Interviewer: The target is a bacterial DUF4286 family protein.

Target sequence: MIEIEFSIYLASKKNWVHLVKNVHLPVVPRVGEFVKFNNRIVGDYFSWTVNQVTYRESGVIEVTTELLDNTNNRMYSFEEQDEFLEYYHSYLNEGWVSPHGIKANKQYQR

Starting binder: QGFFSATTIFYIANYYTQLVKDKPSASEAELEEFLDEAEAAAEELIDSDDPAYIAAELRKVLDKFLAR

The predicted pose of the binder on its target:
Amino acid sequence: MIEIEFSIYLASKKNWVHLVKNVHLPVVPRVGEFVKFNNRIVGDYFSWTVNQVTYRESGVIEVTTELLDNTNNRMYSFEEQDEFLEYYHSYLNEGWVSPHGIKANKQYQR
Amino acid sequence: QGFFSATTIFYIANYYTQLVKDKPSASEAELEEFLDEAEAAAEELIDSDDPAYIAAELRKVLDKFLAR
């Protein structure tokens, strides 16, 4: 089993957040492959696609994913701020951590 | 009035986290400067729907900060 540091990103028009979780897999996922993450609160409705794989000299294997929804939208932004926050907290409940906290999208409001 | 696309926000966020990891010496002020410059570049990308182009243009900002 190989330890993978996964990254996911959630966004709304006002905010974004980086979430990280260490997961053990039999192989390192490759760019373009799909990964599924458990989420008991909101379910696993998204297709997370591997965007980048980084092998750090420290031995850390980082896998960055991007959100691909069922409508073939490669990047999904939550229209409602409350839904963004619901998903954010649901991932924290599944053991994800937010190393940088929620960041403002300084440009815009809705 | 313009809003950043989800793709644009994704690459700003992705490159921010790369900068934090690749340049551990970067101060909070330098990280905020990166976000300011990335968002300024993103204003020129509001009408784009090409993910590769958006990624490449925002990558230029990341590369600038990594080279400093």

All structures and outcomes here are computed from models of the interface, not measured.

What happens with G2→A and F10→A in the binder?

Designer: The pair is predicted to be very harmful. Originally, G2 hydrogen-bonds to target Y108 through its backbone, and F10 rests against target Y9, N51, E66 and M75. The variant cannot be placed reliably. Losing the large ring is a plausible cause, but the edits are not separated.

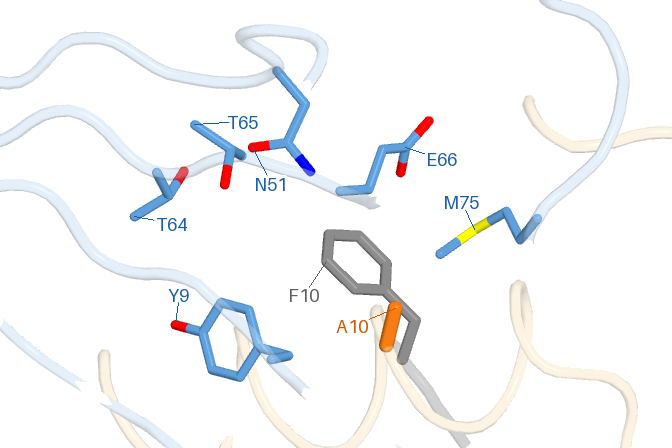
Binder edit F10→A, with the old side chain gray, the new one orange, and target residues including Y9, N51, E66 and M75 blue. In every panel, a dashed line is a polar contact in that particular model; only those that persist from model to model count as bonds in the text.

Interviewer: What about L35→F, in the second helix?

Designer: The modelled interaction gets weaker. Phenylalanine leans on target W16, which leucine only grazes, but binder Y16 loses its hydrogen bond to target K103 and binder E43 leaves target Q107. Those losses may outweigh the gain.

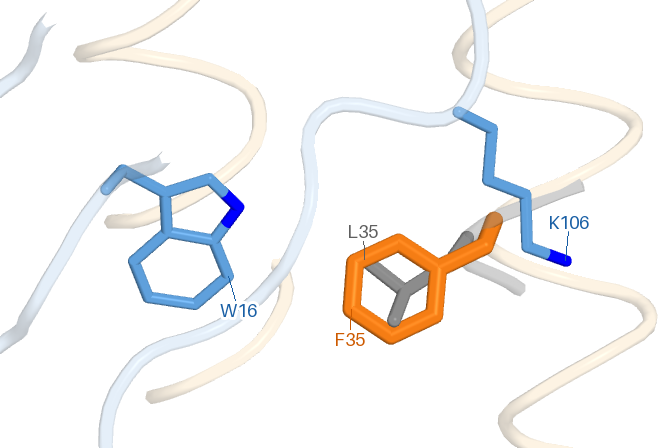
L35→F with target W16 and K106.

Interviewer: And T7→S with T17→D, in the first helix?

Designer: Together they are predicted to improve binding, and this variant becomes the current lead. Position 7 trades contact with target M75 for a hydrogen bond to the backbone of target N72. Position 17 stays against target H18 while its hydrogen bond switches from target Y9 to H100. Either edit could be responsible.

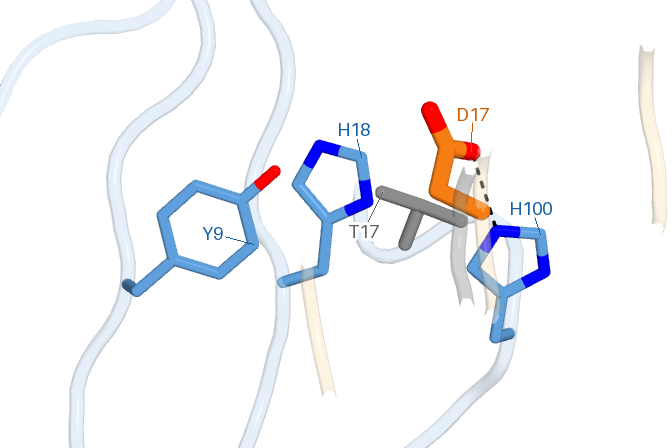
T17→D with target Y9, H18 and H100.

Interviewer: On that lead, what do K21→A and E39→F do?

Designer: The variant is predicted to bind far more weakly. K21, in the first helix, forms salt bridges with target E5 and E62, which alanine cannot replace. Position 39, in the second helix, still meets target K106, while the binder's opening loop rearranges its contacts. Lost charge pairing probably contributes, though neither edit is isolated.

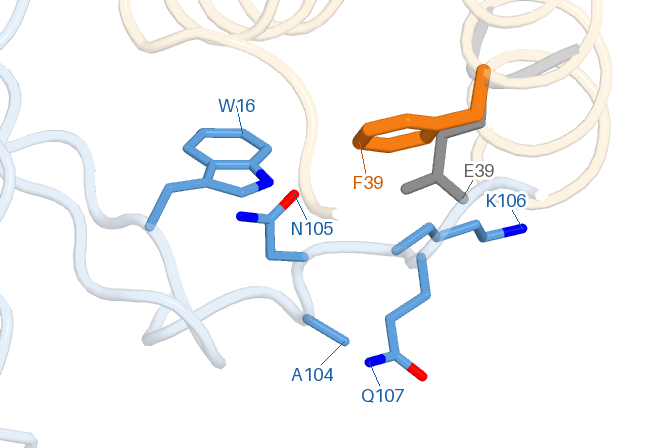
E39→F with target N105, K106 and Q107.

Interviewer: How about F3→W with P51→L?

Designer: That is predicted to impair binding. In the opening loop, the larger ring moves from target Y108 to K13. In the third helix, position 51 gives up its faint contact with target N72 and R74, and binder F10 also loses R74. The cost could come from either site.

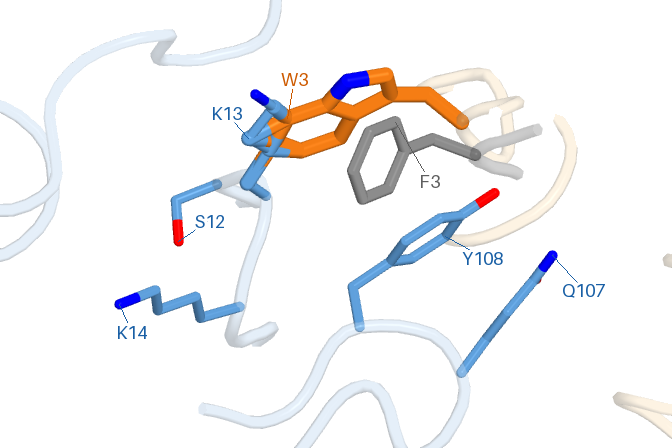
F3→W with target K13, Q107 and Y108.

Interviewer: What comes of D17→V and I46→L?

Designer: This variant is predicted to bind more tightly, so both edits join the current lead. Valine gives up the hydrogen bond to target H100 but nestles against target Y9 and H18, whose rings may suit a compact nonpolar group. Loop residue 46 only brushes target Q107 either way. The contacts point toward valine without proving its share.

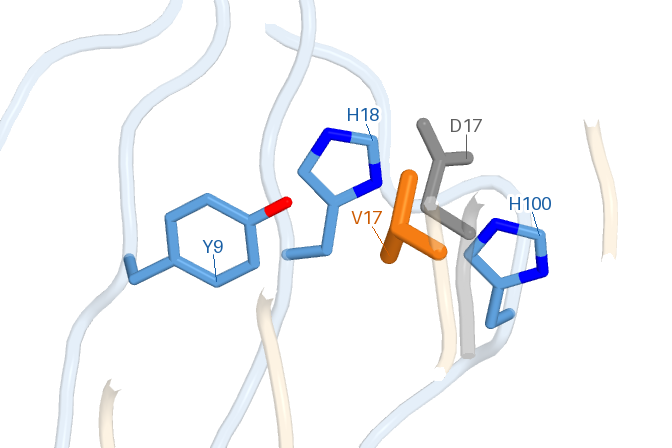
D17→V with target Y9, H18 and H100.

Interviewer: And Q1→R with A13→R?

Designer: The modelled interaction becomes much weaker. A13, in the first helix, sits against target Y9 and W16. Arginine keeps W16 but reaches target M75 and N105, and the binder shifts, with its I9 leaving target W16. Residue 1 stays peripheral. Crowding at position 13 seems likely, although the edits come together.

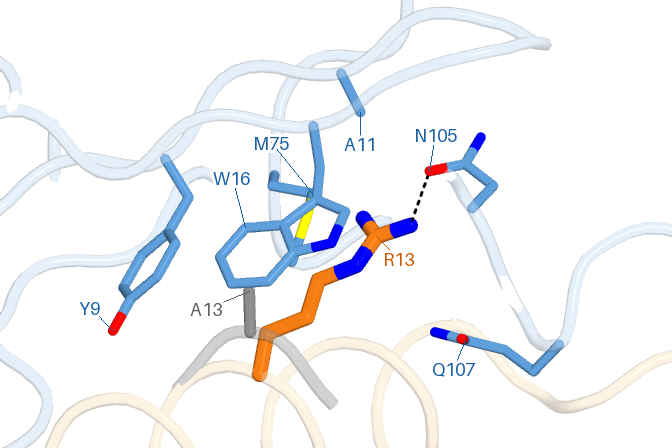
A13→R with target Y9, W16, M75 and N105.

Interviewer: What does A6→I do alone?

Designer: It is predicted to be harmful. Near the start of the first helix, alanine fits against target M75, Y76 and S77. Isoleucine exchanges Y76 for target R74, suggesting that a larger side chain cannot settle into the same spot.

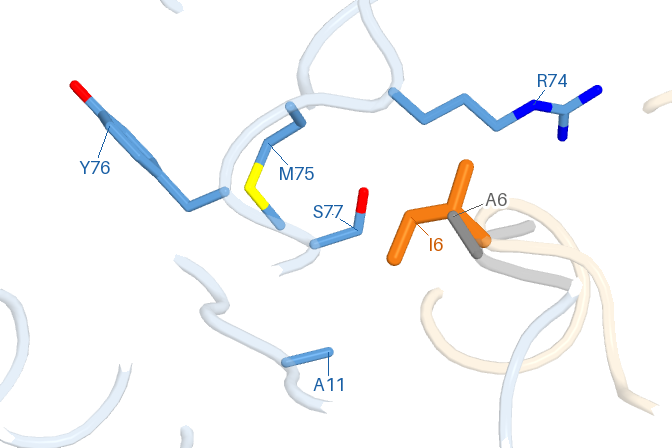
A6→I with target R74, M75, Y76 and S77.

Interviewer: How do E39→K and P51→W fare?

Designer: They are predicted to impair binding severely. In the current lead, E39 lies against target N105 and K106 and hydrogen-bonds to the backbone of target K106 and Q107, while P51 hardly reaches target R74. No dependable arrangement emerges for the variant. Lysine might break those bonds and repel K106, but the tryptophan could also matter.

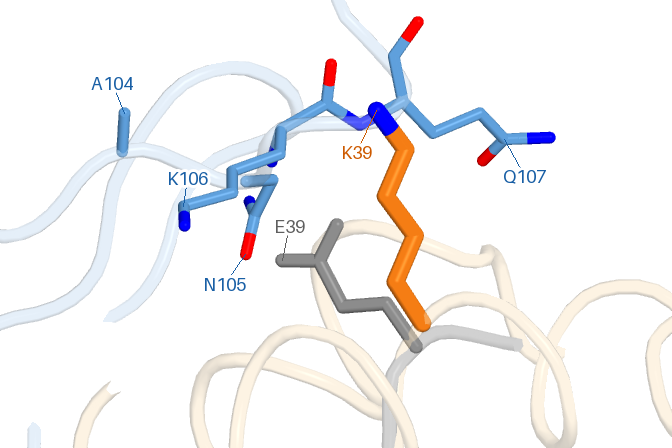
E39→K laid onto the earlier design's pose, with target N105, K106 and Q107.

Interviewer: What about Y16→Q, in the first helix?

Designer: Predicted binding weakens sharply. Tyrosine spans target W16, H100 and K103, whereas glutamine just skims W16. Binder V20 also loses target H100, and binder E39 loses its bond to the backbone of target K106. The broad ring seems to supply packing that a flexible amide cannot.

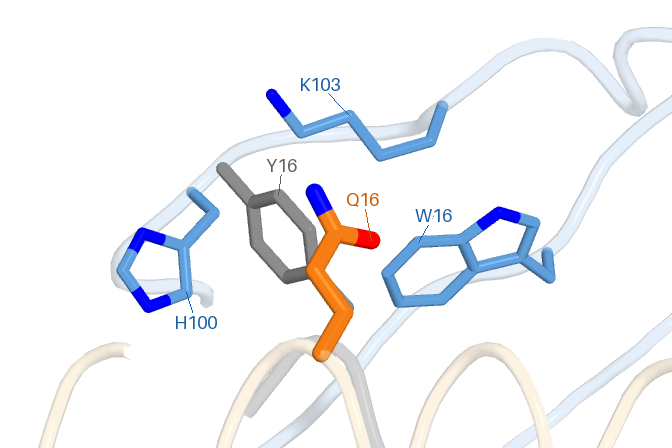
Y16→Q with target W16, H100 and K103.

Interviewer: And A6→M together with E32→N?

Designer: The variant is expected to bind more weakly. Methionine touches target N73 and S77, leaving alanine's other partners, M75 and Y76. In the second helix, neutral asparagine loses the salt bridge to target K106. Poorer fit, lost charge pairing or both could explain it.

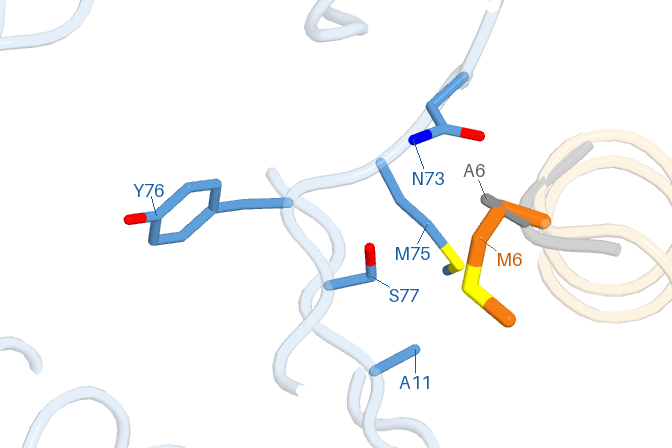
A6→M with target N73, M75, Y76 and S77.

Interviewer: What happens with N14→K, in the first helix?

Designer: The modelled interaction gets stronger, making this the current lead. Asparagine scarcely reaches target Y9 and T64. Lysine hydrogen-bonds to target N51 and Q52 and lies along Q52 and T64. Its length appears to bring a hydrogen-bond donor within range of these polar strand residues.

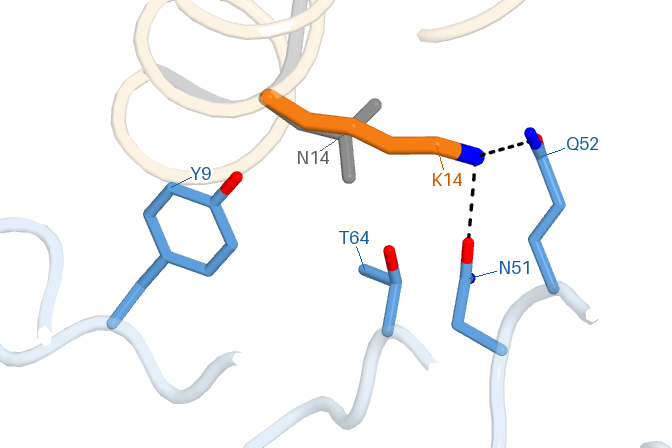
N14→K with target Y9, N51, Q52 and T64.

Interviewer: From there, what about D36→N and D49→A?

Designer: The combination is predicted to be very harmful. Position 36, in the second helix, loses its salt bridge to target K106, and loop residue 49 loses a marginal contact with target R74. The binder shifts, shedding contacts with target Y76, N51 and Q52. Both edits remove negative charge near basic target residues, which may help orient the binder.

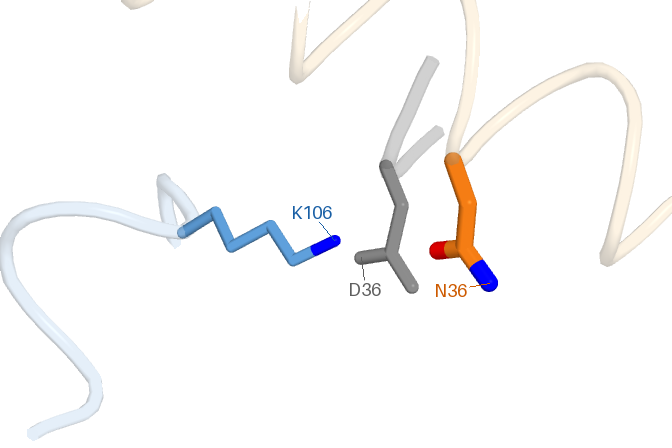
D36→N with target K106.

Interviewer: How does F10→R fare?

Designer: It is predicted to bind much more weakly. Arginine gains a salt bridge with target E66 and touches target R74 and M75, but abandons the ring's contacts with target Y9, N51 and T64. Binder K14 also loses target Q52. A charge pair apparently cannot substitute for broad aromatic packing here.

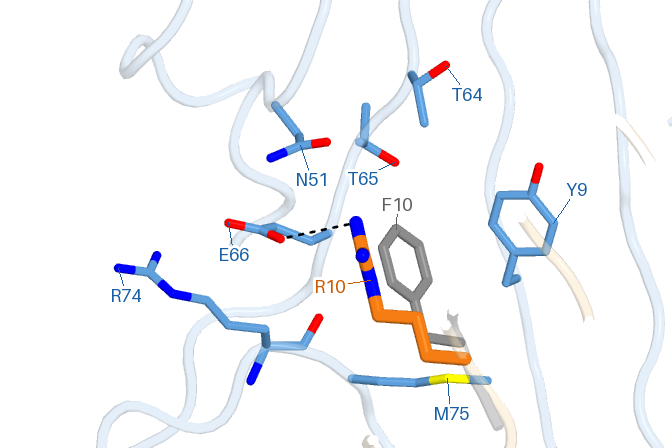
F10→R with target Y9, N51, E66, R74 and M75.

Interviewer: And K21→Y?

Designer: That edit is predicted to impair binding. Tyrosine hydrogen-bonds to target E5 and still rests on target E62, but lysine's salt bridges to them are gone. As the earlier alanine variant also suggests, this acidic patch seems to prefer a positive charge.

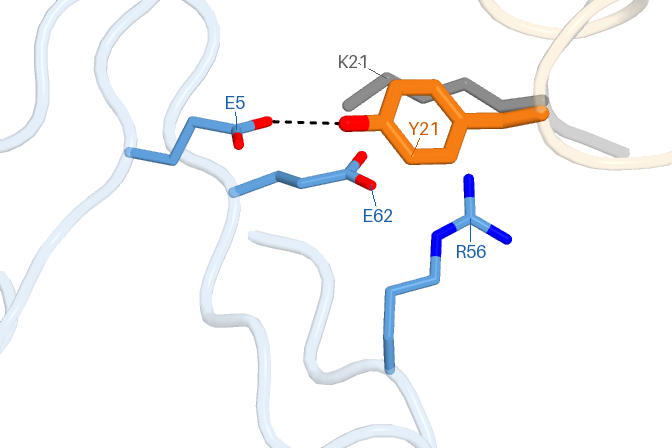
K21→Y with target E5, R56 and E62.

Interviewer: What if F10→E is combined with A13→R?

Designer: The modelled interaction gets far weaker. The original residues together cover target Y9, W16, N51, T64, E66 and M75, while the variant's placement is too uncertain to describe. Glutamate may be repelled by target E66 and arginine may be too bulky, but their effects cannot be separated.

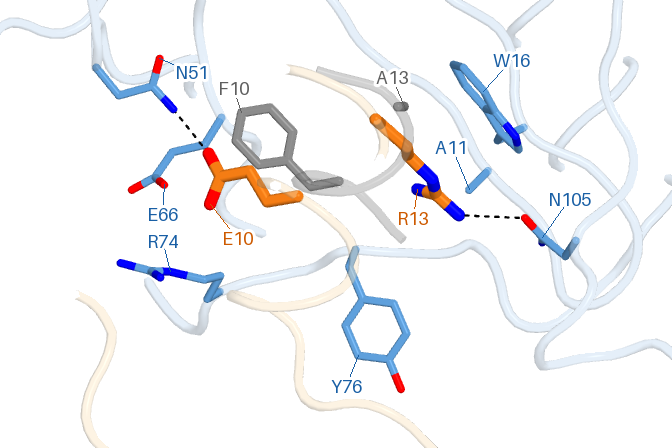
F10→E and A13→R with target W16, N51, E66, R74 and N105.

Interviewer: What about I9→Y, in the binder's first helix?

Designer: It is predicted to be strongly harmful. Isoleucine tucks against target A11 and W16, whereas the new tyrosine meets target N105 instead. The longer, polar-tipped ring probably fits that nonpolar patch poorly.

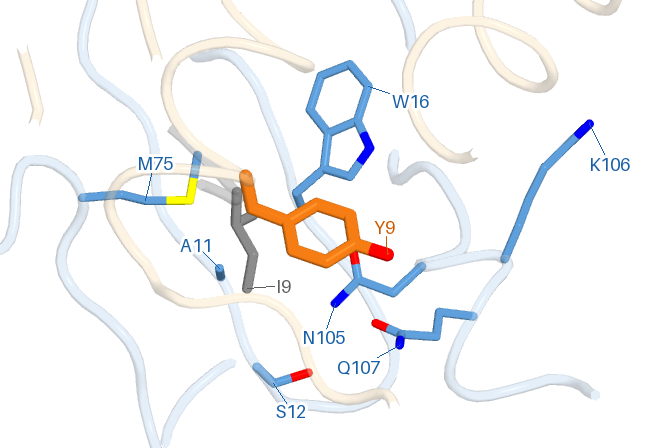
I9→Y with target A11, W16 and N105.

Interviewer: How does A13→F turn out?

Designer: Binding is predicted to be much weaker. Phenylalanine keeps alanine's contacts with target Y9 and W16 and adds target M75, yet the binder shifts. Its I9 loses target A11, its A6 loses target Y76, and its F3 loses target K13. Together with the arginine variants, this suggests there is room only for a small residue.

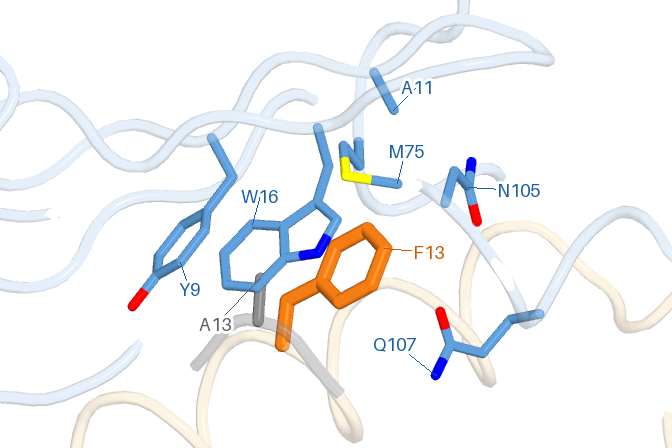
A13→F with target Y9, A11, W16 and M75.

Interviewer: And V17→F?

Designer: It is predicted to impair binding greatly. Valine fits against target Y9 and H18, but with phenylalanine the model finds no trustworthy binding position, so there are no new contacts to explain the result. Since the smaller threonine, aspartate and valine are all accommodated, excess bulk is a reasonable inference.

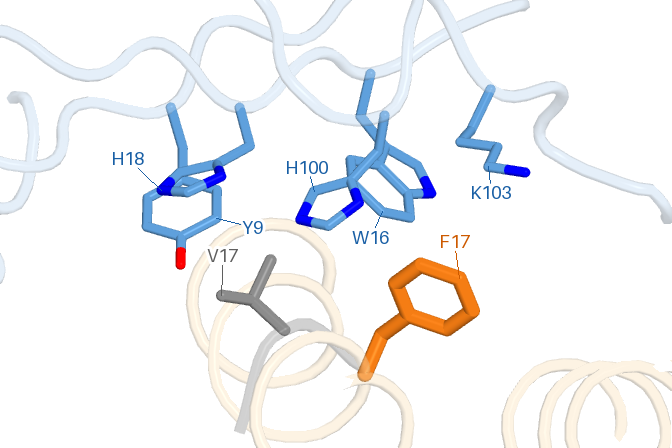
V17→F laid onto the earlier design's pose, with target Y9, H18 and H100.

Interviewer: Which design is best overall?

Designer: The one carrying T7→S, N14→K, I46→L and T17→V, the last by way of aspartate. It is predicted to bind far more tightly than the starting binder, and its interface is modelled with confidence.

Final binder: QGFFSASTIFYIAKYYVQLVKDKPSASEAELEEFLDEAEAAAEELLDSDDPAYIAAELRKVLDKFLAR

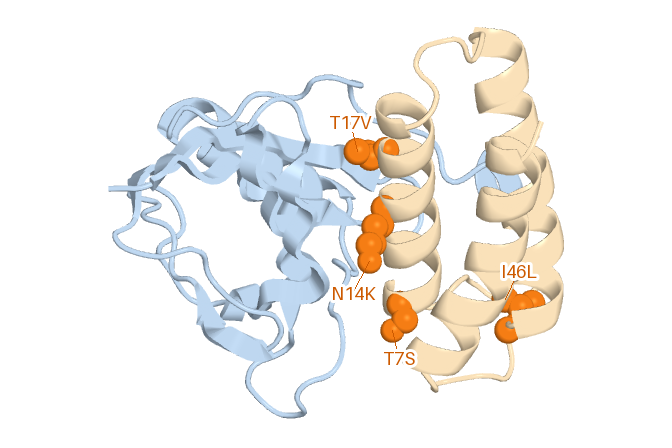
The whole final complex, with the target pale blue, the binder pale orange, and side chains that differ from the start as orange spheres.

Interviewer: What does this target want from a binder?

Designer: The predictions favor a first helix whose side chains closely match the space available. That means aromatic rings at binder F10, against target Y9 and M75, and at binder Y16, against target W16, H100 and K103. Branched nonpolar residues suit positions 9 and 17, while alanine suits 6 and 13.

Around that core, they favor lysine at binder position 14 to reach target N51 and Q52, and at 21 to pair with target E5 and E62. They also support keeping binder E32, D36 and E39 acidic around target K106, though that evidence comes only from paired edits.

They argue against extra bulk at binder positions 6, 9, 13, 17 and 35, against trading the rings at 10 and 16 for flexible polar or charged groups, and against removing the salt bridges. In these models, a new contact tends not to pay when it displaces those already in place.